# Antibody Fv mutations against a bacterial ASCH domain-containing protein

Target, a bacterial ASCH domain-containing protein: MRVMRIRRPSYDAIMAGQKTLEVRVGYDHIKRYQGGEVIQLETSGASATLRIKAIRTYANFEEMLAVEEWQKIAPDAGDASTALRLIREIYPPEKEALGVYVFEVEPVTD

Starting antibody Fv: VH: EVQLVESGGGVVQPGRSLRLSCAASGFTYKVYAMHWVRQAPGRGLEWVAVIYIVLGSTHYVDSVKGRFTISRDNSKNTLYLQMNSLRAEDTAVYFCASQQYKDGIIKTYWGQGTLVTVSS VL: DIQMTQSPSSLSASVGDRVTITCRASQSVLQFLNWYQQKPGKAPNLLIFAASNLQSGVPSRFSGSGSGTEFTLTISSLQPEDFAAYYCLQRQGYPATFGQGTRLEIK

Here is the predicted structure of the unmutated complex.
């Protein structure tokens, strides 16, 4: 079972059902995930089991935010422009150029 | 059915301005991006500009930066291309295109084009 | 800007022939390359998106392959309606850029 590490606020938003979309860039290990796969989501002091419902790819964050609901990516951002700015603070242009991967996820429950 | 109709083309002298319009009618999917693509007579296609609907962000081919402005009037569902400081090399048929998305289906709709001729 | 070099610039072929058109990018565009068909006096029509995905309604004789810097459009058995101009477009970077086009003519 592959492990995906995430910041605690995003972990909490996923577990609360507010965030269903996790955004990554095209590092080699990111490209290995597959739709339907069950993964371990880990953060400082917590972990959970998720299912990857789907993986979608985009050339850049602008294309991604034109199609995806920013509220499900960054529920506290307030608007799409803020979501874009926050994502680009994590991933500078050279990382964005690796391609954008959106993981649609859900917690696995009993 | 979505229909795109371009207008505003014509013959103008170098240095002058034109505003192209692309009116969208009909219904089906969420529009997420709109583009201008041009084709000089007897030549290949050249991408000109894009506007993303949600973000409002824009990008341009270098040859038109500072001269052309892509914009959209949400209330009229109309795309515009304001073309200032026109040059002979801007002579082309201008197509608008709409990228739309619904339920995993992506469709691109094109207008039939409007001719812009820049000559003395 | 990412330059797209398309080859051949023109091609003569007969109905039933297998035809291959290539595009080479000046830098990687990953899979973000589209193929378009254009008939005289008409707007372009999308054939292939994301390098290899056939657009809905496009005949299965069209296929696309490649990633990174080299891409191929193949028509497995030409039909009379396939004589047209063909263009690749990269949409990885801005500005998006077309190849210069391939004119496919009847022999």
């Amino acid at each position: 079972m592959r492990v995906m590490r995430i910041r605690r606020p995003s972990y909490d938003a996923i577990m609360a059902g507010q965030k269903t979309l996790e955004v990554r860039v095209g590092y080699d290990h990111i490209k290995r995930y597959q739709g339907g796969e069950v993964i371990q989501l880990e953060t400082s002091g917590a972990s959970a089991t998720l299912r990857i419902k789907a993986i979608r790819t985009y050339a850049n964050f602008e294309e991604m935010l034109a199609v995806e609901e920013w509220q499900k990516i960054a529920p506290d951002a307030g608007d799409a422009s803020t979501a874009l700015r926050l994502i680009r603070e994590i991933y500078p242009p050279e990382k964005e150029a690796l391609g954008v991967y959106v993981f649609e996820v859900e917690p696995v429950t009993d | 059915e979505v229909q795109l109709v371009e207008s505003g083309g014509g013959v103008v002298q170098p240095g002058r301005s034109l505003r192209l319009s692309c009116a969208a009618s009909g219904f089906t999917y969420k529009v997420y991006a709109m583009h201008w693509v041009r084709q000089a007579p007897g030549r290949g296609l050249e991408w000109v500009a894009v506007i993303y609907i949600v973000l409002g962000s824009t990008h341009y081919v270098d040859s038109v930066k500072g001269r052309f402005t892509i914009s959209r009037d949400n209330s009229k569902n109309t795309l515009y291309l304001q073309m200032n400081s026109l040059r002979a090399e801007d002579t082309a048929v201008y197509f608008c295109a709409s990228q739309q998305y619904k339920d995993g289906i992506i469709k691109t709709y094109w207008g039939q084009g409007t001719l812009v001729t820049v000559s003395s | 800007d990412i330059q797209m070099t398309q080859s051949p610039s023109s091609l003569s072929a007969s109905v039933g022939d297998r035809v291959t058109i290539t595009c080479r990018a000046s830098q990687s565009v990953l899979q973000f390359l589209n193929w378009y068909q254009q008939k005289p006096g008409k707007a372009p029509n999308l054939l292939i998106f994301a390098a290899s995905n056939l657009q809905s309604g496009v005949p299965s004789r069209f296929s696309g392959s490649g990633s990174g810097t080299e891409f191929t459009l193949t028509i497995s058995s030409l039909q009379p309606e396939d004589f047209a101009a063909y263009y690749c477009l990269q949409r990885q970077g801005y500005p998006a850029t077309f190849g210069q086009g391939t004119r496919l003519e009847i022999k």

The site centred on a helical stretch of the target containing E62, E63, L65, A66 and V67. Around it lay strand residues R56 to Y58, loop residues A59, N60 and E68, and further helical patches at A80 to L84 and A97 to L98. Antibody residues are marked heavy or light, and unmarked residues belong to the target. Numbering runs sequentially along each chain and follows no antibody scheme.

Every structure and outcome here reflects how a structure prediction model saw the interface, and none came from a lab experiment. A script chose the mutations, and each mutant was compared with the incumbent, the best design up to that point.

## 1. Light R91W

Light R91, in CDR-L3, formed a salt bridge with E63. Replacing it with tryptophan was predicted to impair binding severely. The mutant could not be placed reliably on the target, so its contacts were unknown. A bulky, neutral ring probably made a poor substitute for a positive charge beside this carboxylate.

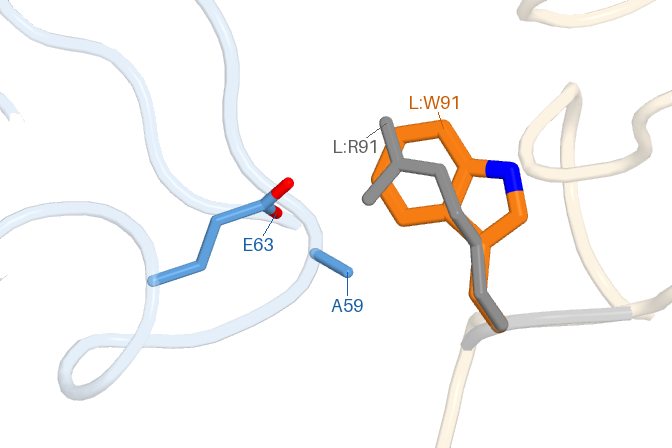
Light R91W overlaid on the starting pose near A59 and E63, with the old side chain gray, the new one orange and target residues blue. These views use one predicted model apiece and draw its polar contacts as dashes; some don't hold up in repeat predictions, and the text doesn't count them.

## 2. Light Q92K

The neighbouring CDR-L3 residue, light Q92, hydrogen-bonded to the backbone of A97. With lysine there, predicted affinity increased, and the mutant became the incumbent. Light K92 kept the backbone bond and also rested against A97, while light Y94 picked up a hydrogen bond to N60. Lysine's long, flexible chain may have let it cover the alanine while still donating to the backbone.

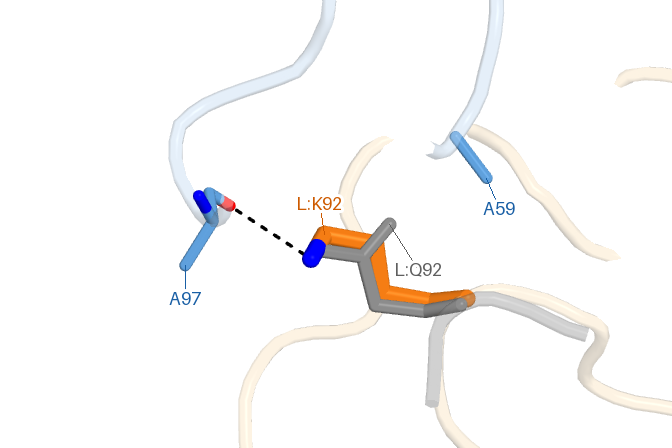
Light Q92K beside target A59 and A97.

## 3. Heavy L55F

Heavy L55, in CDR-H2, nestled against E62, L65, A80 and L84. The phenylalanine mutant underperformed in silico and was dropped. Its ring reached the same residues, and heavy K30 gained a hydrogen bond to the V67 backbone. However, heavy Y52 lost contact with A66 and light Y94 lost its bond to N60, suggesting that the larger side chain nudged the antibody out of position.

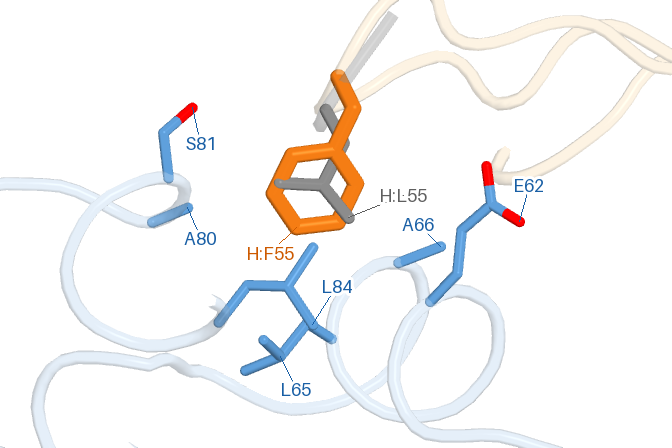
Heavy L55F among target E62, L65, A66, A80, S81 and L84.

## 4. Heavy Y32R + heavy H59D + light F32H

Heavy Y32 (CDR-H1) lay against A66 and V67, heavy H59 (CDR-H2) hydrogen-bonded to E62, and light F32 (CDR-L1) covered Y58 and A59. Changing them together brought a large predicted loss, with no dependable binding geometry. An aspartate near E62 could have been repelled, and an arginine may have suited the nonpolar A66 and V67 poorly, but the blame could not be assigned to any single mutation.

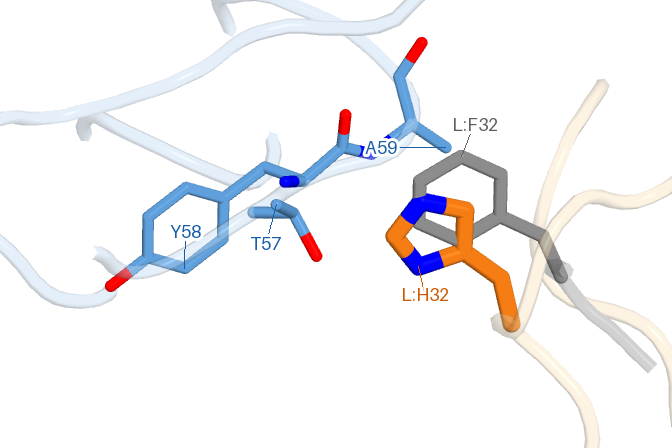
Light F32H with target T57, Y58 and A59.

## 5. Heavy Y32P + heavy S57Q + light F32M

The same aromatic residues, at A66 and V67 and at Y58 and A59, were mutated along with heavy S57, a CDR-H2 hydrogen-bond partner of E62. The predicted effect was strongly negative, and the model settled on no trustworthy arrangement. Proline might have distorted CDR-H1, glutamine might have been too long for the serine's place, and methionine offered no flat ring. These possibilities could not be separated.

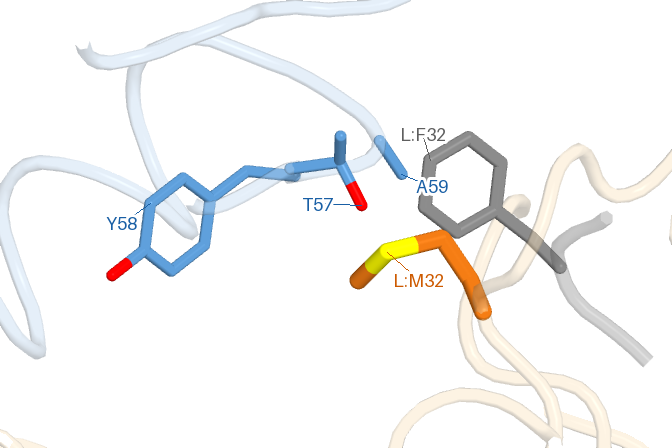
Light F32M next to target T57, Y58 and A59.

## 6. Heavy Y101F

In the incumbent, heavy Y101 of CDR-H3 only grazed V67. Removing its hydroxyl left predicted binding essentially unchanged, so the tyrosine stayed. Heavy F101 sat more firmly on V67, while heavy L55 slipped away from L65. The hydroxyl apparently contributed little.

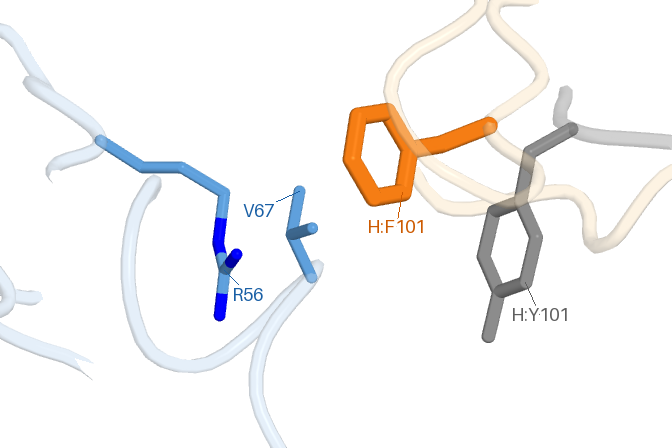
Heavy Y101F near target R56 and V67.

## 7. Heavy Y101R

Heavy Y101, still in only marginal contact with V67, was next changed to arginine. This mutant outperformed the incumbent in silico and replaced it, carrying light Q92K along. Heavy R101 formed a salt bridge with E68 and a hydrogen bond to the V67 backbone, although it also approached the positively charged R56. Those polar contacts, which neither aromatic residue had made, seemed to outweigh the repulsion.

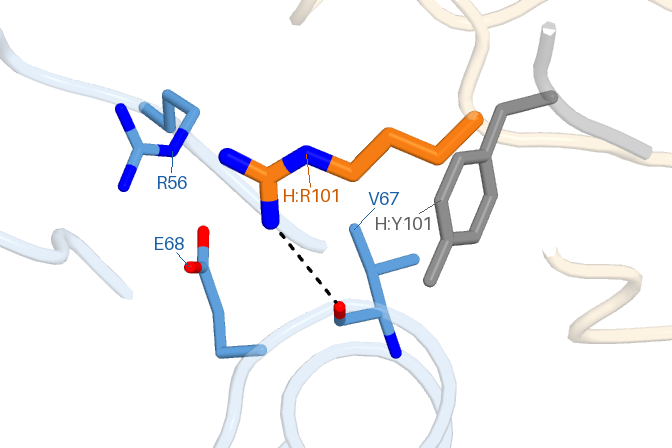
Heavy Y101R with target R56, V67 and E68.

## 8. Heavy H59R

Heavy H59 was hydrogen-bonded to E62. Predicted affinity decreased when it became arginine, and the histidine was retained. Heavy R59 did form a salt bridge with E62, but it came close to the target's R88, and heavy R101 lost its bridge to E68. Repulsion from R88 and the disturbance elsewhere plausibly cost more than the new ion pair supplied.

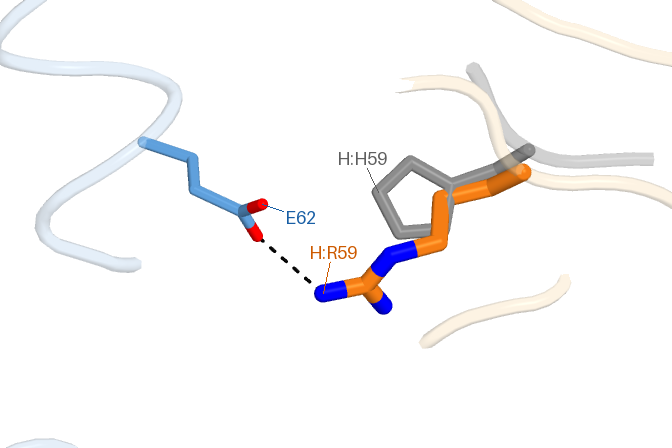
Heavy H59R beside target E62.

## 9. Heavy L55Y

Tyrosine replaced heavy L55 in the recess lined by E62, L65, A80 and L84. The mutation was predicted to impair binding sharply and was discarded. Heavy Y55 hydrogen-bonded to the E62 backbone and still touched E62 and L65, but no longer met A80 or L84. The long, polar-tipped ring probably could not settle into the greasy space that leucine had filled.

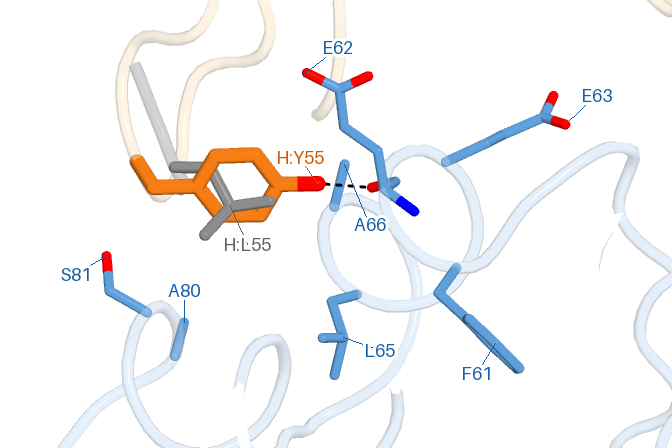
Heavy L55Y among target F61, E62, E63, L65, A66, A80 and S81.

## 10. Light F32H

Light F32, by now lying across T57, Y58 and A59, was changed to histidine on its own. The result was a predicted loss, and the incumbent stood. Light H32 added a hydrogen bond to the Y58 backbone and stayed on Y58 and A59, but it left T57, and light L30 came away from L98. The smaller, more polar ring seemed to cover this surface less well.

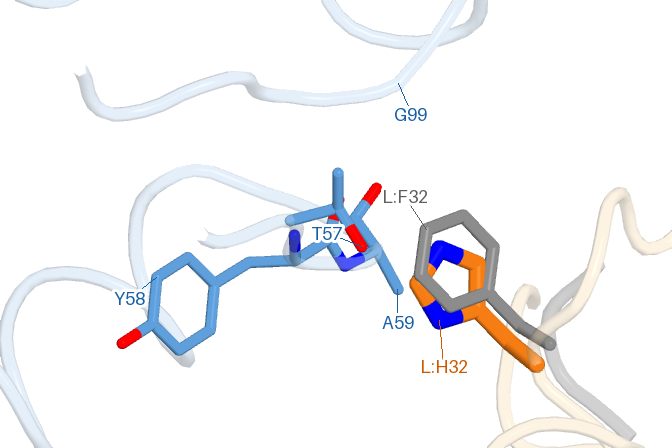
Light F32H with target T57, Y58, A59 and G99.

## 11. Heavy G104N + heavy I106T + light A96Y

Heavy G104 (CDR-H3) and light A96 (CDR-L3) had no consistent contact with the target, and heavy I106 (CDR-H3) merely brushed V67. The predicted effect of the combination was positive, and all three mutations entered the incumbent.

Light Y96 hydrogen-bonded to E63, heavy N104 skimmed R56, and heavy T106 made no lasting contact. Elsewhere, heavy Y52 gained a hydrogen bond to E63 and light Y94 gained one to E62. The richer network around the glutamates was a plausible explanation, though no mutant isolated any one mutation's share.

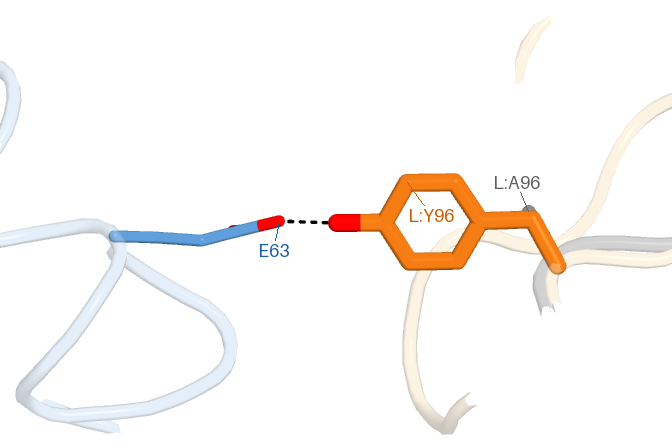
Light A96Y beside target E63.

## 12. Heavy Y32F + heavy Y52A + light Y96F

Heavy Y32 rested on A66 and V67. Heavy Y52, in CDR-H2, lay against E62, E63 and A66 and hydrogen-bonded to E63, as did light Y96. The mutant lacking these tyrosines underperformed badly in silico and was set aside.

Heavy F32 preserved the contact with A66 and V67, but heavy A52 and light F96 no longer engaged the target. E62 also lost its hydrogen bonds from heavy S57 and light Y94 and its snug contact with heavy H59. This pointed to a breakdown around the glutamates, without showing which mutation mattered most.

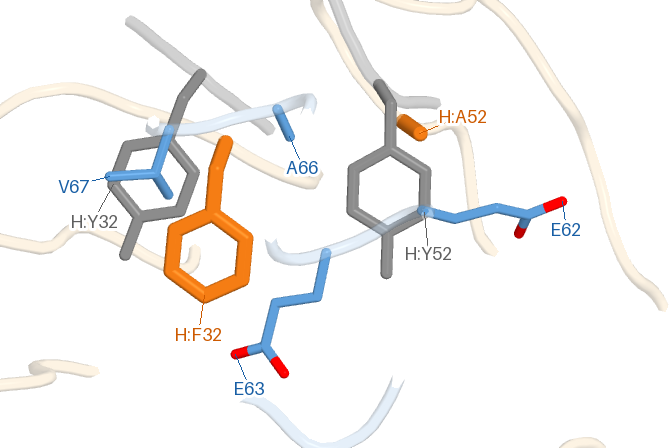
Heavy Y32F + heavy Y52A with target E62, E63, A66 and V67.

## 13. Heavy L55W

Heavy L55, which in this incumbent touched E62, A80 and L84, became tryptophan. Predicted affinity decreased steeply, so leucine remained. Heavy W55 contacted the same residues plus L65, while light Y94 lost its bond to E62. The contacts alone hardly explained so large a drop, but crowding would fit the losses seen with phenylalanine and tyrosine too.

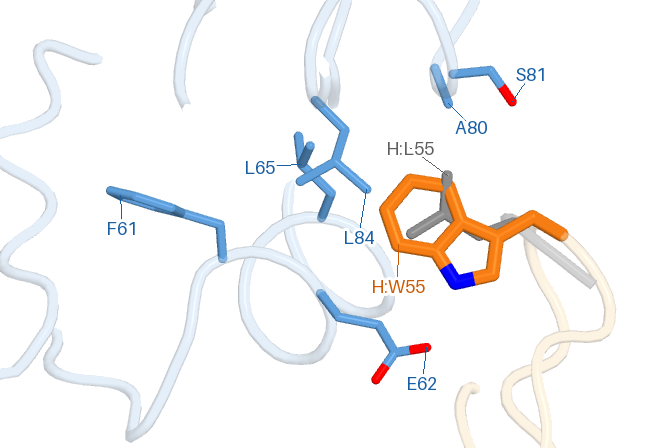
Heavy L55W among target F61, E62, L65, A80, S81 and L84.

## 14. Heavy Y32M

Methionine was substituted for heavy Y32, which covered A66 and V67. The predicted effect was roughly neutral, and the incumbent was kept. Heavy M32 covered the same pair, suggesting that a nonpolar surface mattered more here than a ring. Heavy L55 regained L65, light L30 left L98, and heavy R101 lost both its bridge to E68 and its unfavourable closeness to R56. These shifts may have offset one another.

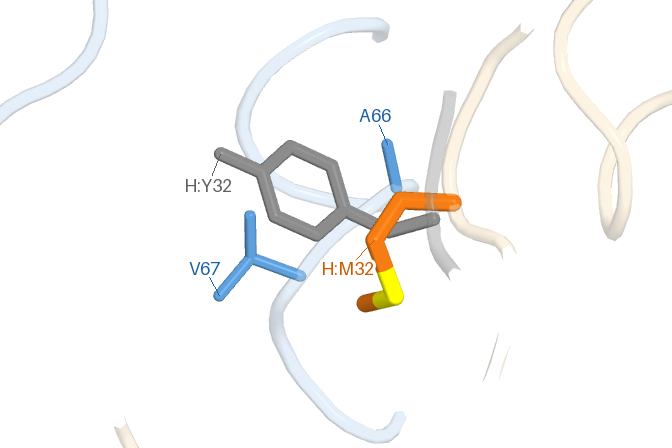
Heavy Y32M beside target A66 and V67.

## 15. Light F32V

Light F32, spanning T57, Y58 and A59, was shortened to valine. A large predicted loss followed, with no reliable placement of the antibody, and the mutation was not kept. Valine was probably too small to span this stretch. Taken with the histidine result, this suggested a need for both breadth and nonpolar character.

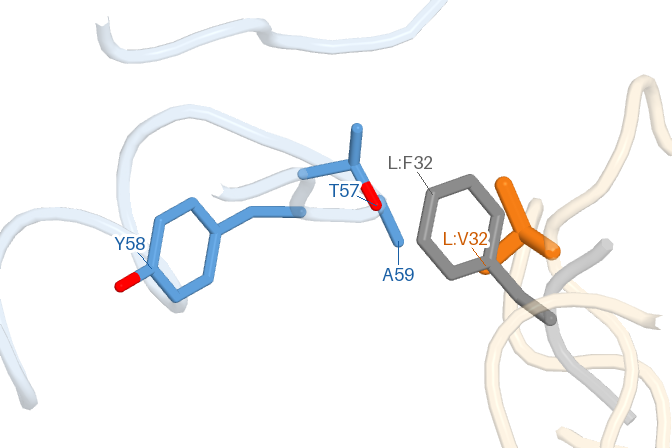
Light F32V near target T57, Y58 and A59.

## The final design

The best design overall was mutant 11, which carried heavy Y101R + heavy G104N + heavy I106T + light Q92K + light A96Y. It showed a large predicted gain over the start, and its interface was modelled with confidence.

Final sequence: VH: EVQLVESGGGVVQPGRSLRLSCAASGFTYKVYAMHWVRQAPGRGLEWVAVIYIVLGSTHYVDSVKGRFTISRDNSKNTLYLQMNSLRAEDTAVYFCASQQRKDNITKTYWGQGTLVTVSS VL: DIQMTQSPSSLSASVGDRVTITCRASQSVLQFLNWYQQKPGKAPNLLIFAASNLQSGVPSRFSGSGSGTEFTLTISSLQPEDFAAYYCLQRKGYPYTFGQGTRLEIK

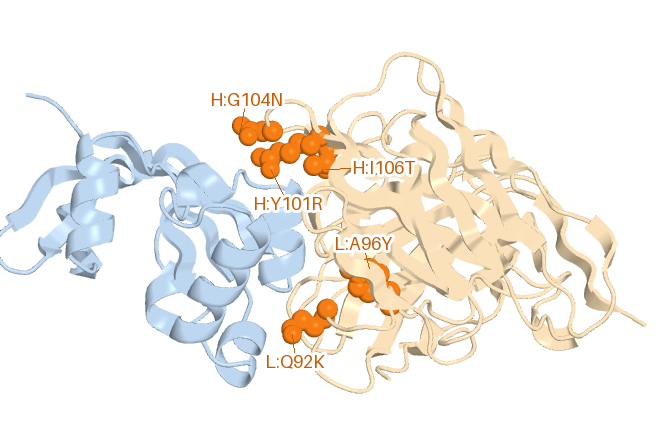
The whole final complex, with the target pale blue, the antibody pale orange and side chains that differ from the start shown as orange spheres.

## What the predictions favoured at this site

E62 and E63 formed the polar core, and the predictions favoured surrounding them with hydrogen-bond donors. Heavy S57, heavy H59 and light Y94 served E62, while heavy Y52, light Y96 and the positive charge of light R91 served E63. At the edges, arginine was preferred at heavy 101, within reach of V67 and E68, and lysine at light 92, against A97.

The nonpolar contacts called for side chains of the right size. Leucine was favoured at heavy 55, by A80 and L84, and phenylalanine at light 32, across T57 to A59. Heavy 32 accepted either tyrosine or methionine over A66 and V67.

The predictions argued against aromatic rings at heavy 55, smaller or more polar residues at light 32, tryptophan at light 91, and stripping the tyrosines from around E63. Arginine at heavy 59, close to the target's R88, was also disfavoured. A new hydrogen bond or salt bridge did not ensure a predicted gain when nearby packing or charge worked against it.